# Editing a minibinder against a pyrroline-5-carboxylate reductase domain protein

The starting design is a 72-residue minibinder whose β-strands lie against a pyrroline-5-carboxylate reductase catalytic N-terminal domain-containing protein from Xanthomonadaceae. All structures and binding effects described here are computed, not measured.

Target sequence: MTLPSSPAPSAAITAFVGGGNMARSLIAGLIRQGVPAASIRVAEPVAELRDALSRDFGVHAVEQARSAVDGAAIWVLAVKPQVLPAVCAQLADLAQAQQPLLLSIAAGITAPQLERWSGGELAVVRAMPNTPALLGAGVTGLYANPRVSDVQRAQQPACWRAPVSPSGSTTRRRWMR

Starting binder: RRLLDANRLPDENVEIEMRFYETEDGGIEVEVTVRAKTPVEVEVVFPGLRKVVFIKVDKNGTKTYRVYIPKR

Predicted structure:
Amino acid sequence: MTLPSSPAPSAAITAFVGGGNMARSLIAGLIRQGVPAASIRVAEPVAELRDALSRDFGVHAVEQARSAVDGAAIWVLAVKPQVLPAVCAQLADLAQAQQPLLLSIAAGITAPQLERWSGGELAVVRAMPNTPALLGAGVTGLYANPRVSDVQRAQQPACWRAPVSPSGSTTRRRWMR
Amino acid sequence: RRLLDANRLPDENVEIEMRFYETEDGGIEVEVTVRAKTPVEVEVVFPGLRKVVFIKVDKNGTKTYRVYIPKR
């Protein structure tokens, strides 16, 4: 009964856990890259910060992390590292049931630590954004653990991947090598 | 040349280090070093250069990629 192939993939839902300055910076980047605000959710317990996120970016800001991440393909862990173990533990049942891609910018927390705290093996991307003042545009390093699938790679937000260029190259084959 | 900044991202089987140097002409030299215990591919995105680099490192290997970003 299911019709043939689904339509072209719509933007995956990206959920931010934490709405502080780093999350704001990343969200601003996604919006500038043309990611629909409707595909972005943010969990932030402070009402003033939620209101600012909705006002400034049009994203769906909620108080509870579980409400933001439920059903989201990508979970961006944008809380301070010291609270990350507790946050992962609180979301572990959902993470195991839904198998999202976890994206972390925490410098001192490894992919295996995130997996353990989240209840088991998961797809993890570690991102290392760097914006020395003289560079202007920054440089981002990305490490994907072995559990990240090709589908999940394609769903990653454009602001930390090279834009796919139609200029006479098959960028997807190059990136997947 | 002068070191402006250095950052590391250690993980179980890989370490990414980025060092940023100011050159005498005011540009930036970026050194990306990847050390791997197991075979790995690291993606580095340079939006200002419209460039993406994949650094493939063999088991127990180390590679350094260098790029120059001109003064704007």

The binder's fourth strand pairs with a target strand, E43 and V45 making backbone hydrogen bonds to target L142 and T140. Its first strand runs past target R126, M128 and N130, while its second lays hydrophobic side chains over M128, V139 and Y143. Each mutant is compared with the template, the best design up to that point. Edited positions always belong to the binder.

## D5→Q/E12→A

D5 has no stable target contact, and loop residue E12 rests against target P112. The mutant is predicted to be an improved binder and becomes the template.

Q5 grazes target N130, T131 and P132, A12 keeps the P112 contact, and binder R50 now meets target W175. Shedding negative charge near these uncharged residues may help, though neither edit is tested alone.

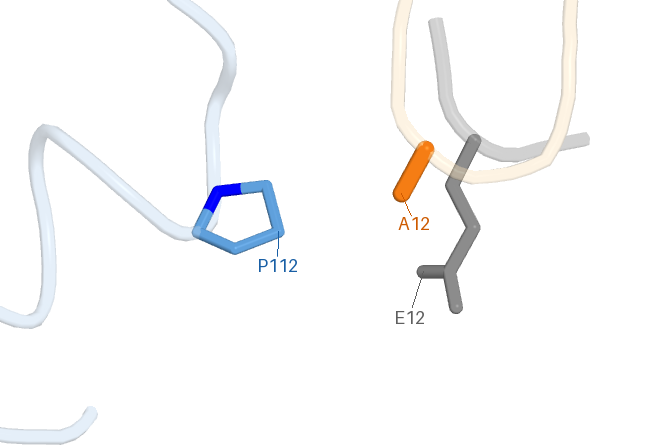
E12→A beside target P112, with the old side chain gray, the new one orange and target residues blue, as in every close-up. These views use one predicted model apiece and draw its polar contacts as dashes; only those that persist from model to model count as bonds in the text.

## D11→I/L49→Q/K51→Y

D11 nestles among target T110, A111 and Y143, hydrogen-bonds to the A111 backbone and forms a salt bridge with R126. L49 brushes target R173, and K51 makes no lasting contact. The edits yield a binder predicted to grip far less firmly, and they are dropped.

No reliable bound structure emerges. Isoleucine can supply neither of the aspartate's polar interactions, making D11→I the leading suspect.

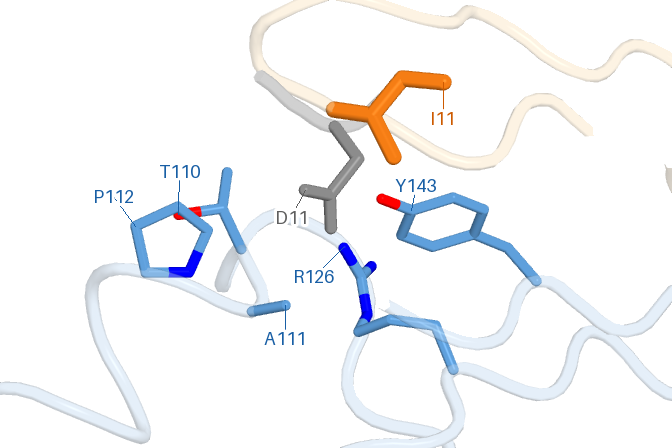
D11→I, laid onto the template's pose, with target T110, A111, R126 and Y143.

## L9→M/I16→L

From neighbouring strands, L9 touches target R126 and M128, and I16 touches M128. Grafting these edits onto the template improves its predicted grip, and both carry forward.

M9 keeps the leucine's partners, L16 extends to target G141, and binder N7 joins in against M128, although R50 leaves W175. Flexible methionine and a leucine that branches farther from the backbone plausibly fit this hydrophobic patch more closely.

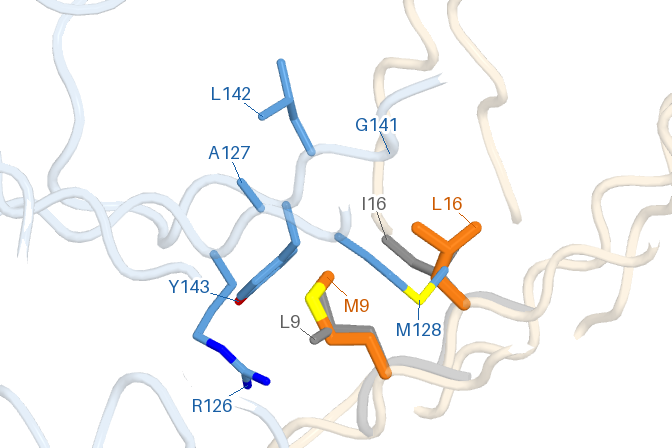
L9→M and I16→L around target R126, M128 and G141.

## E43→A/R50→H/F54→M

Besides its backbone pairing, E43 leans on target L142 and makes a salt bridge with R161. R50 skims target P163, and F54 has no regular partner. With these edits, predicted binding appears essentially unaffected, so the template stays.

A43 retains the pairing and the L142 contact, while H50 and M54 make no steady contacts. The salt bridge seems dispensable, perhaps because the backbone does most of the work here.

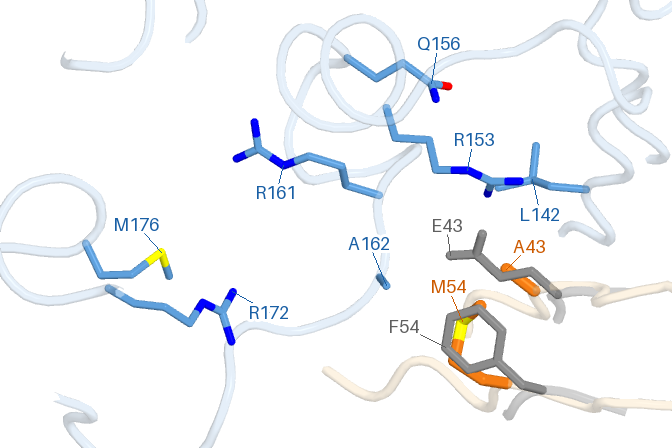
E43→A and F54→M, with target L142, R161 and M176.

## L16→I/V42→D/I69→V

L16 covers target M128 and G141, V42 just reaches L142, and I69 sits against L135. The mutant is modelled as a severely compromised binder and is set aside.

Its placement on the target is uncertain. The starting design accommodates isoleucine at 16, so I suspect V42→D, which puts a charge into the pairing strand where a hydrophobic residue may support the fold.

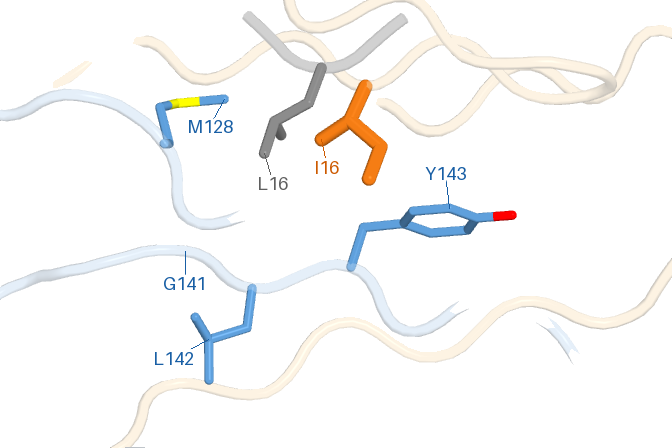
L16→I beside target M128 and G141.

## L4→M/L16→K

L4 contacts target L134, and L16 lies over M128 and G141. These edits give a binder expected to hold the target far less firmly, and neither is kept.

The model finds no convincing docking. L4→M is conservative, so the likelier cause is the cost of burying a lysine charge against M128.

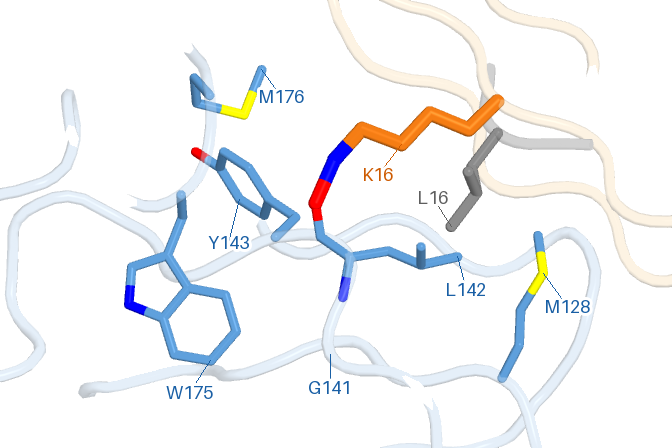
L16→K with target M128, G141 and Y143.

## A12→V/E41→M

A12 touches target P112, whereas E41 has no persistent contact. Adding the edits leaves the predicted grip about the same, and the template is retained.

V12 still meets P112, and M41 finds no partner. Extra hydrophobic bulk apparently offers little at either position.

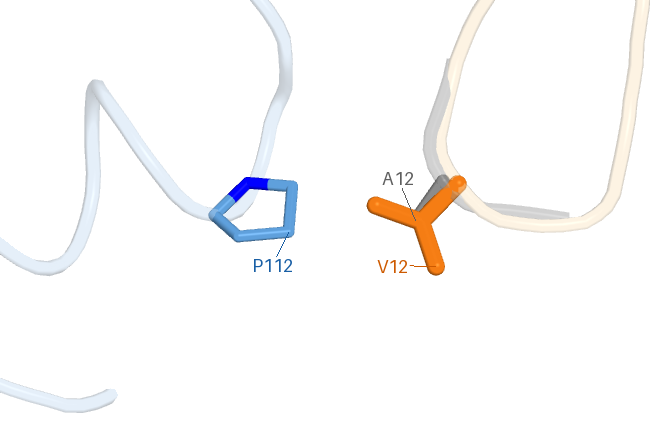
A12→V next to target P112.

## M9→T/V44→Y

M9 spans target R126 and M128, and V44 lightly touches V139, T140 and G141. In this mutant, computed binding appears sharply diminished, and the edits are discarded.

The binder shifts. T9 reaches only M128, Y44 presses on target G141, and binder P10 loses its backbone hydrogen bond to R126. Binder L16 also leaves G141, suggesting that the tyrosine crowds it out, though the short threonine may share the blame.

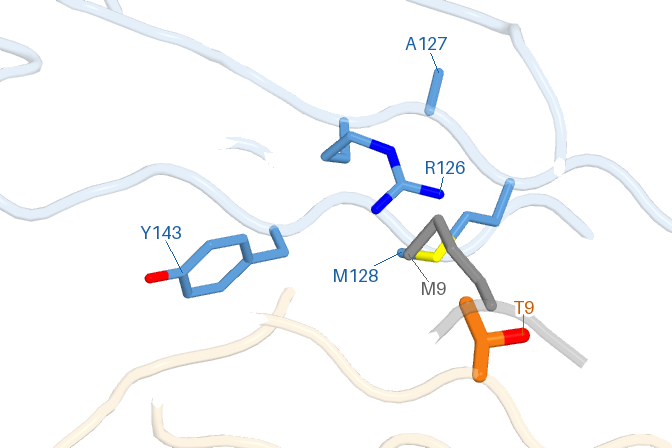
M9→T with target R126 and M128.

## D11→N/R50→H/I69→T

D11 holds the polar links to target A111 and R126, R50 grazes P163, and I69 contacts L135. The mutant is predicted to be a much poorer binder and goes no further.

N11 keeps only T110, H50 is disengaged, and T69 hardly reaches L135. Since R50→H was tolerated earlier, the other edits look responsible. Asparagine has nearly the shape of aspartate, which points to a need for the charge, although threonine's polarity beside L135 could also hurt.

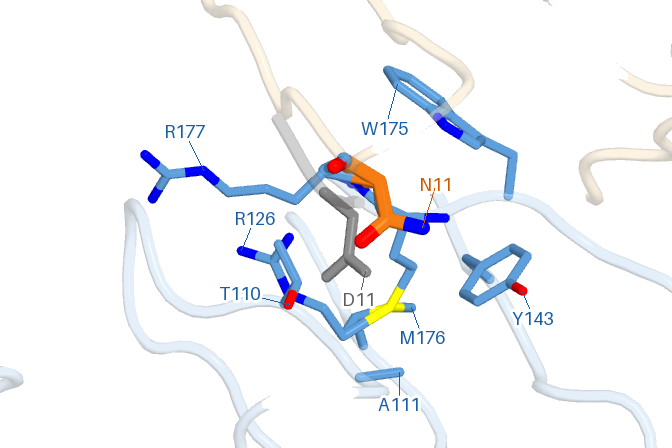
D11→N with target T110, A111, R126 and Y143.

## E41→S/E43→A/P47→F

E41 is free of the target, E43 engages target L142 and R161, and loop residue P47 rests on G138. The resulting binder is predicted to grip less firmly, so the template stands.

S41 and A43 reach target P163, and F47 touches G138 and C159 and gains a backbone hydrogen bond to G138. Binder V45 loses R161. These contacts do not readily explain the decline. E43→A was tolerated before, so losing the proline's loop rigidity is one possibility.

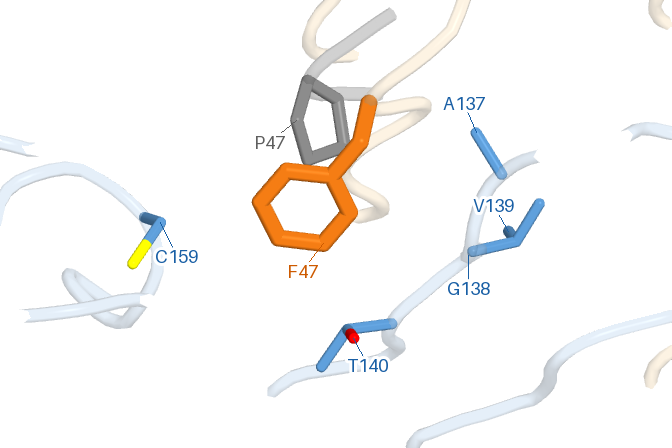
P47→F near target G138 and C159.

## V45→W/V53→F

V45 pairs with target T140 and touches W160 and R161, while V53 has no steady partner. Grafting in the aromatics leaves the modelled grip roughly unchanged, and they are not adopted.

W45 preserves those interactions and adds target L142 and W175, while F53 stays out of contact. Binder E43 loses its packing against L142 and its R161 salt bridge, so the tryptophan may simply trade contacts with its neighbour.

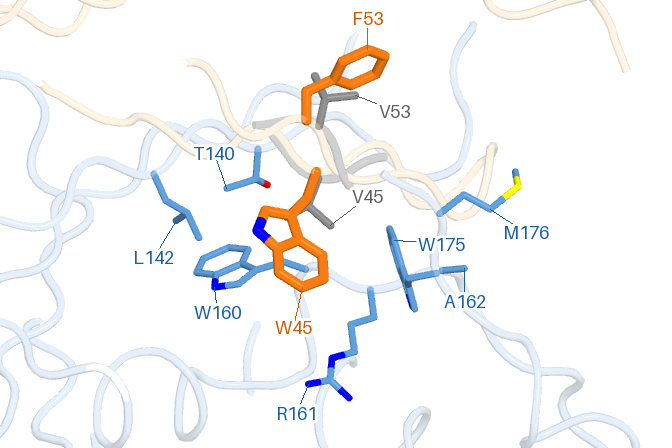
V45→W and V53→F, with target T140, L142, W160, R161 and W175.

## L16→V/F20→V/F46→Y

L16 meets target M128 and G141, F20 spreads over N130, P132 and V139, and F46 also touches V139. With these edits, predicted binding appears greatly reduced, and all are dropped.

The pose moves, leaving V16 with only M128 and V20 with only P132, while Y46 stays on V139. Binder N7 loses its hydrogen bond to target N130. The valines probably underfill the hydrophobic centre of the interface.

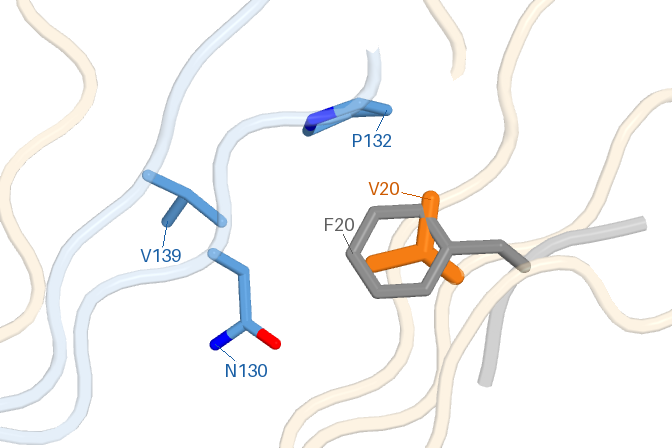
F20→V with target N130, P132 and V139.

## V32→A/G48→P/R72→Q

Neither V32 nor R72 makes a lasting target contact, and loop residue G48 only brushes target A137. The mutant is predicted to be a stronger binder and becomes the template.

P48 settles against target L135 and A137, and binder F54 gains R177, while A32 and Q72 remain uninvolved. Proline offers a nonpolar surface and may stiffen the loop. It is the most plausible contributor, though it is not tested separately.

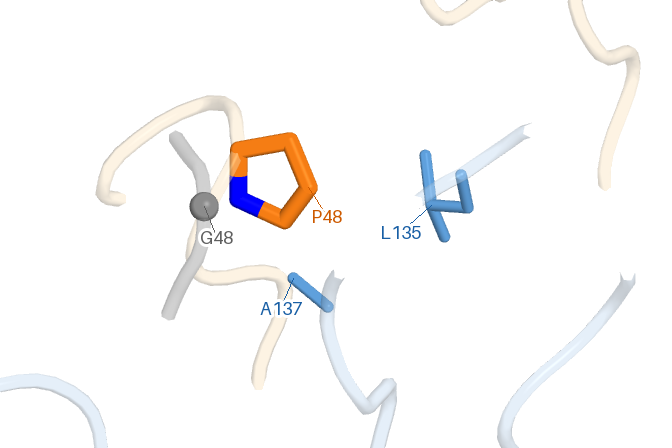
G48→P beside target L135 and A137.

## N7→L/V44→L

N7 lies against target M128 and hydrogen-bonds to N130, while V44 skims V139 to G141. The edits yield a binder with a weaker predicted hold and are left behind.

L7 keeps M128 but cannot make the hydrogen bond, and L44 only grazes T140 and G141. Binder V52 and F54 also leave target W175 and R177. The lost polar link is a reasonable explanation, as is a poorer fit for the larger residue at 44.

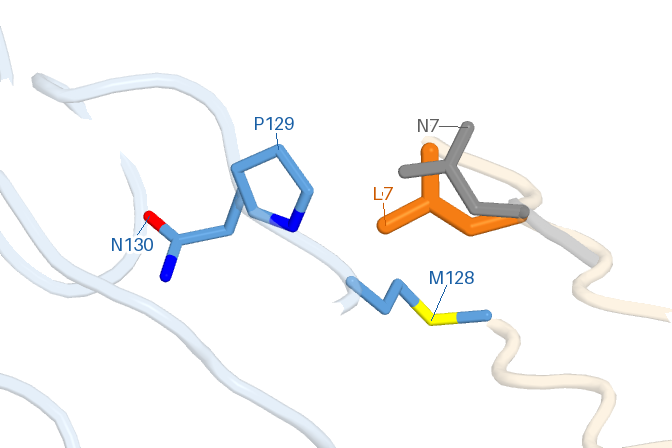
N7→L with target M128, P129 and N130.

## F20→W/V45→Y

F20 covers target N130, P132 and V139. V45 pairs with T140 and, in this template, touches R161 and W175. Introducing the edits greatly loosens the predicted grip, so neither is retained.

W20 swaps V139 for L135, and Y45 keeps its backbone pairing but loses its side-chain contacts. An earlier template tolerated tryptophan at 45, so bulk there is not a sufficient explanation. Position 20 may instead be closely sized for phenylalanine.

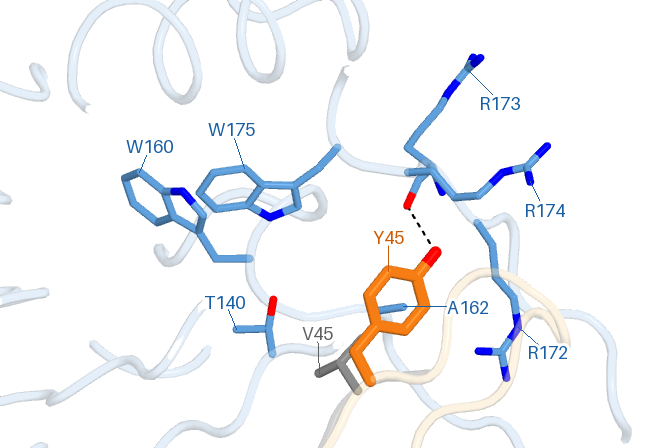
V45→Y with target T140, W160 and W175.

## N7→H/M9→N/R50→Q

N7 hydrogen-bonds to target N130, and M9 lies along R126, A127 and M128. R50 now contacts W175 and pairs with the M176 backbone. The mutant is modelled as a badly compromised binder and is not carried forward.

H7 touches N130 without the hydrogen bond, N9 keeps only M128, and Q50 disengages. As with threonine, a short polar residue at 9 seems ill suited to this patch, but all three positions lose interactions.

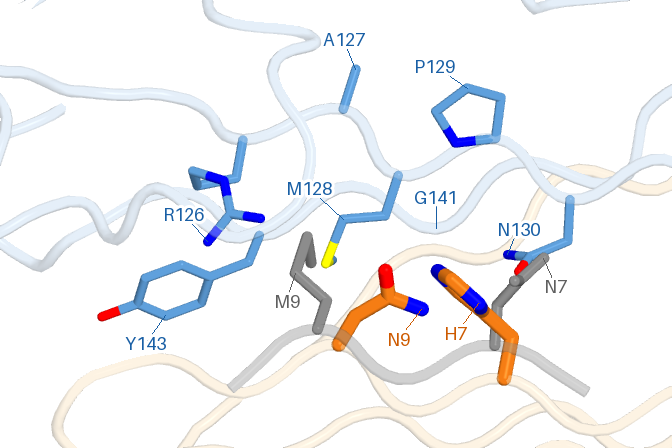
N7→H and M9→N along target R126 to N130.

## D11→K/R50→N/I69→V

D11 bridges target A111 and R126, R50 engages W175 and M176, and I69 rests on L135. These edits produce a binder expected to grip far less firmly, and the template is kept.

K11 merely brushes T110, N50 loses its partners, and V69 still contacts L135. Replacing a salt bridge with a positive charge near R126 is probably the main cost, with the loss at 50 perhaps adding to it.

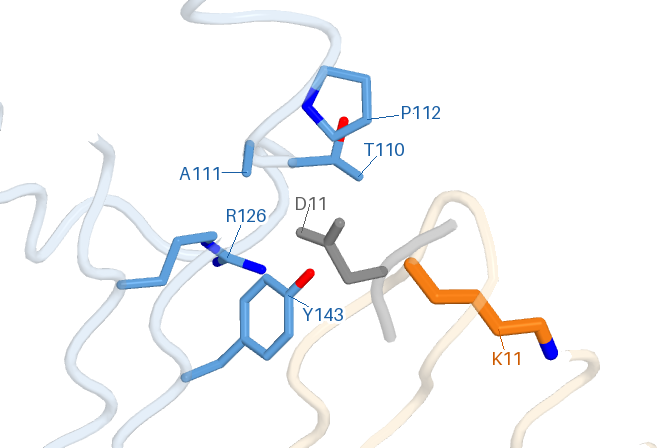
D11→K with target T110, A111, R126 and Y143.

## The final design

The best design combines D5→Q/L9→M/E12→A/I16→L/V32→A/G48→P/R72→Q. It is predicted to bind far better than the start, with a confidently modelled interface. The original strand pairing persists, and the binder's fifth strand also runs along target W175 to R177.

Final binder: RRLLQANRMPDANVELEMRFYETEDGGIEVEATVRAKTPVEVEVVFPPLRKVVFIKVDKNGTKTYRVYIPKQ

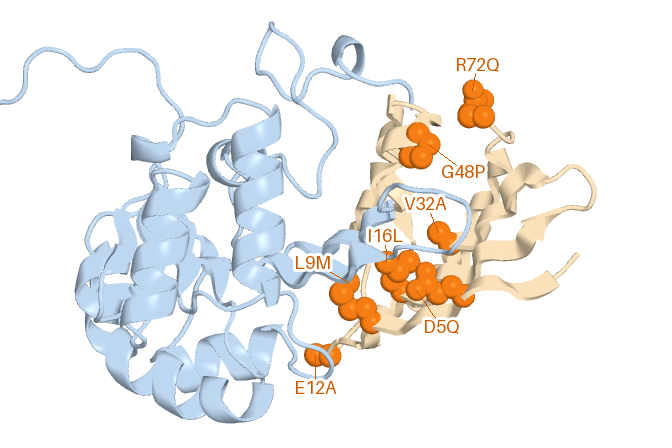
The final complex, with the target pale blue, the binder pale orange and side chains that differ from the start as orange spheres.

## What this target wants

The predictions favor a binder that pairs its backbone with target T140 and L142 and covers the adjoining hydrophobic surface. That means methionine at 9 and leucine at 16 over target M128, and phenylalanine at 20 against P132 and V139. Nonpolar residues at 4, 28, 48 and 69 cover target L134 and L135, with proline favored at 47 and 48.

They also favor aspartate at 11 for target R126 and the A111 backbone, and asparagine at 7 for N130. Side chains at 12, 41 and 43 appear more forgiving.

Because the edits came in groups, the cautions are inferences. The models argue against removing the negative charge at 11, putting charge at 16 or 42, using short polar residues at 9, resizing 20 or enlarging 44.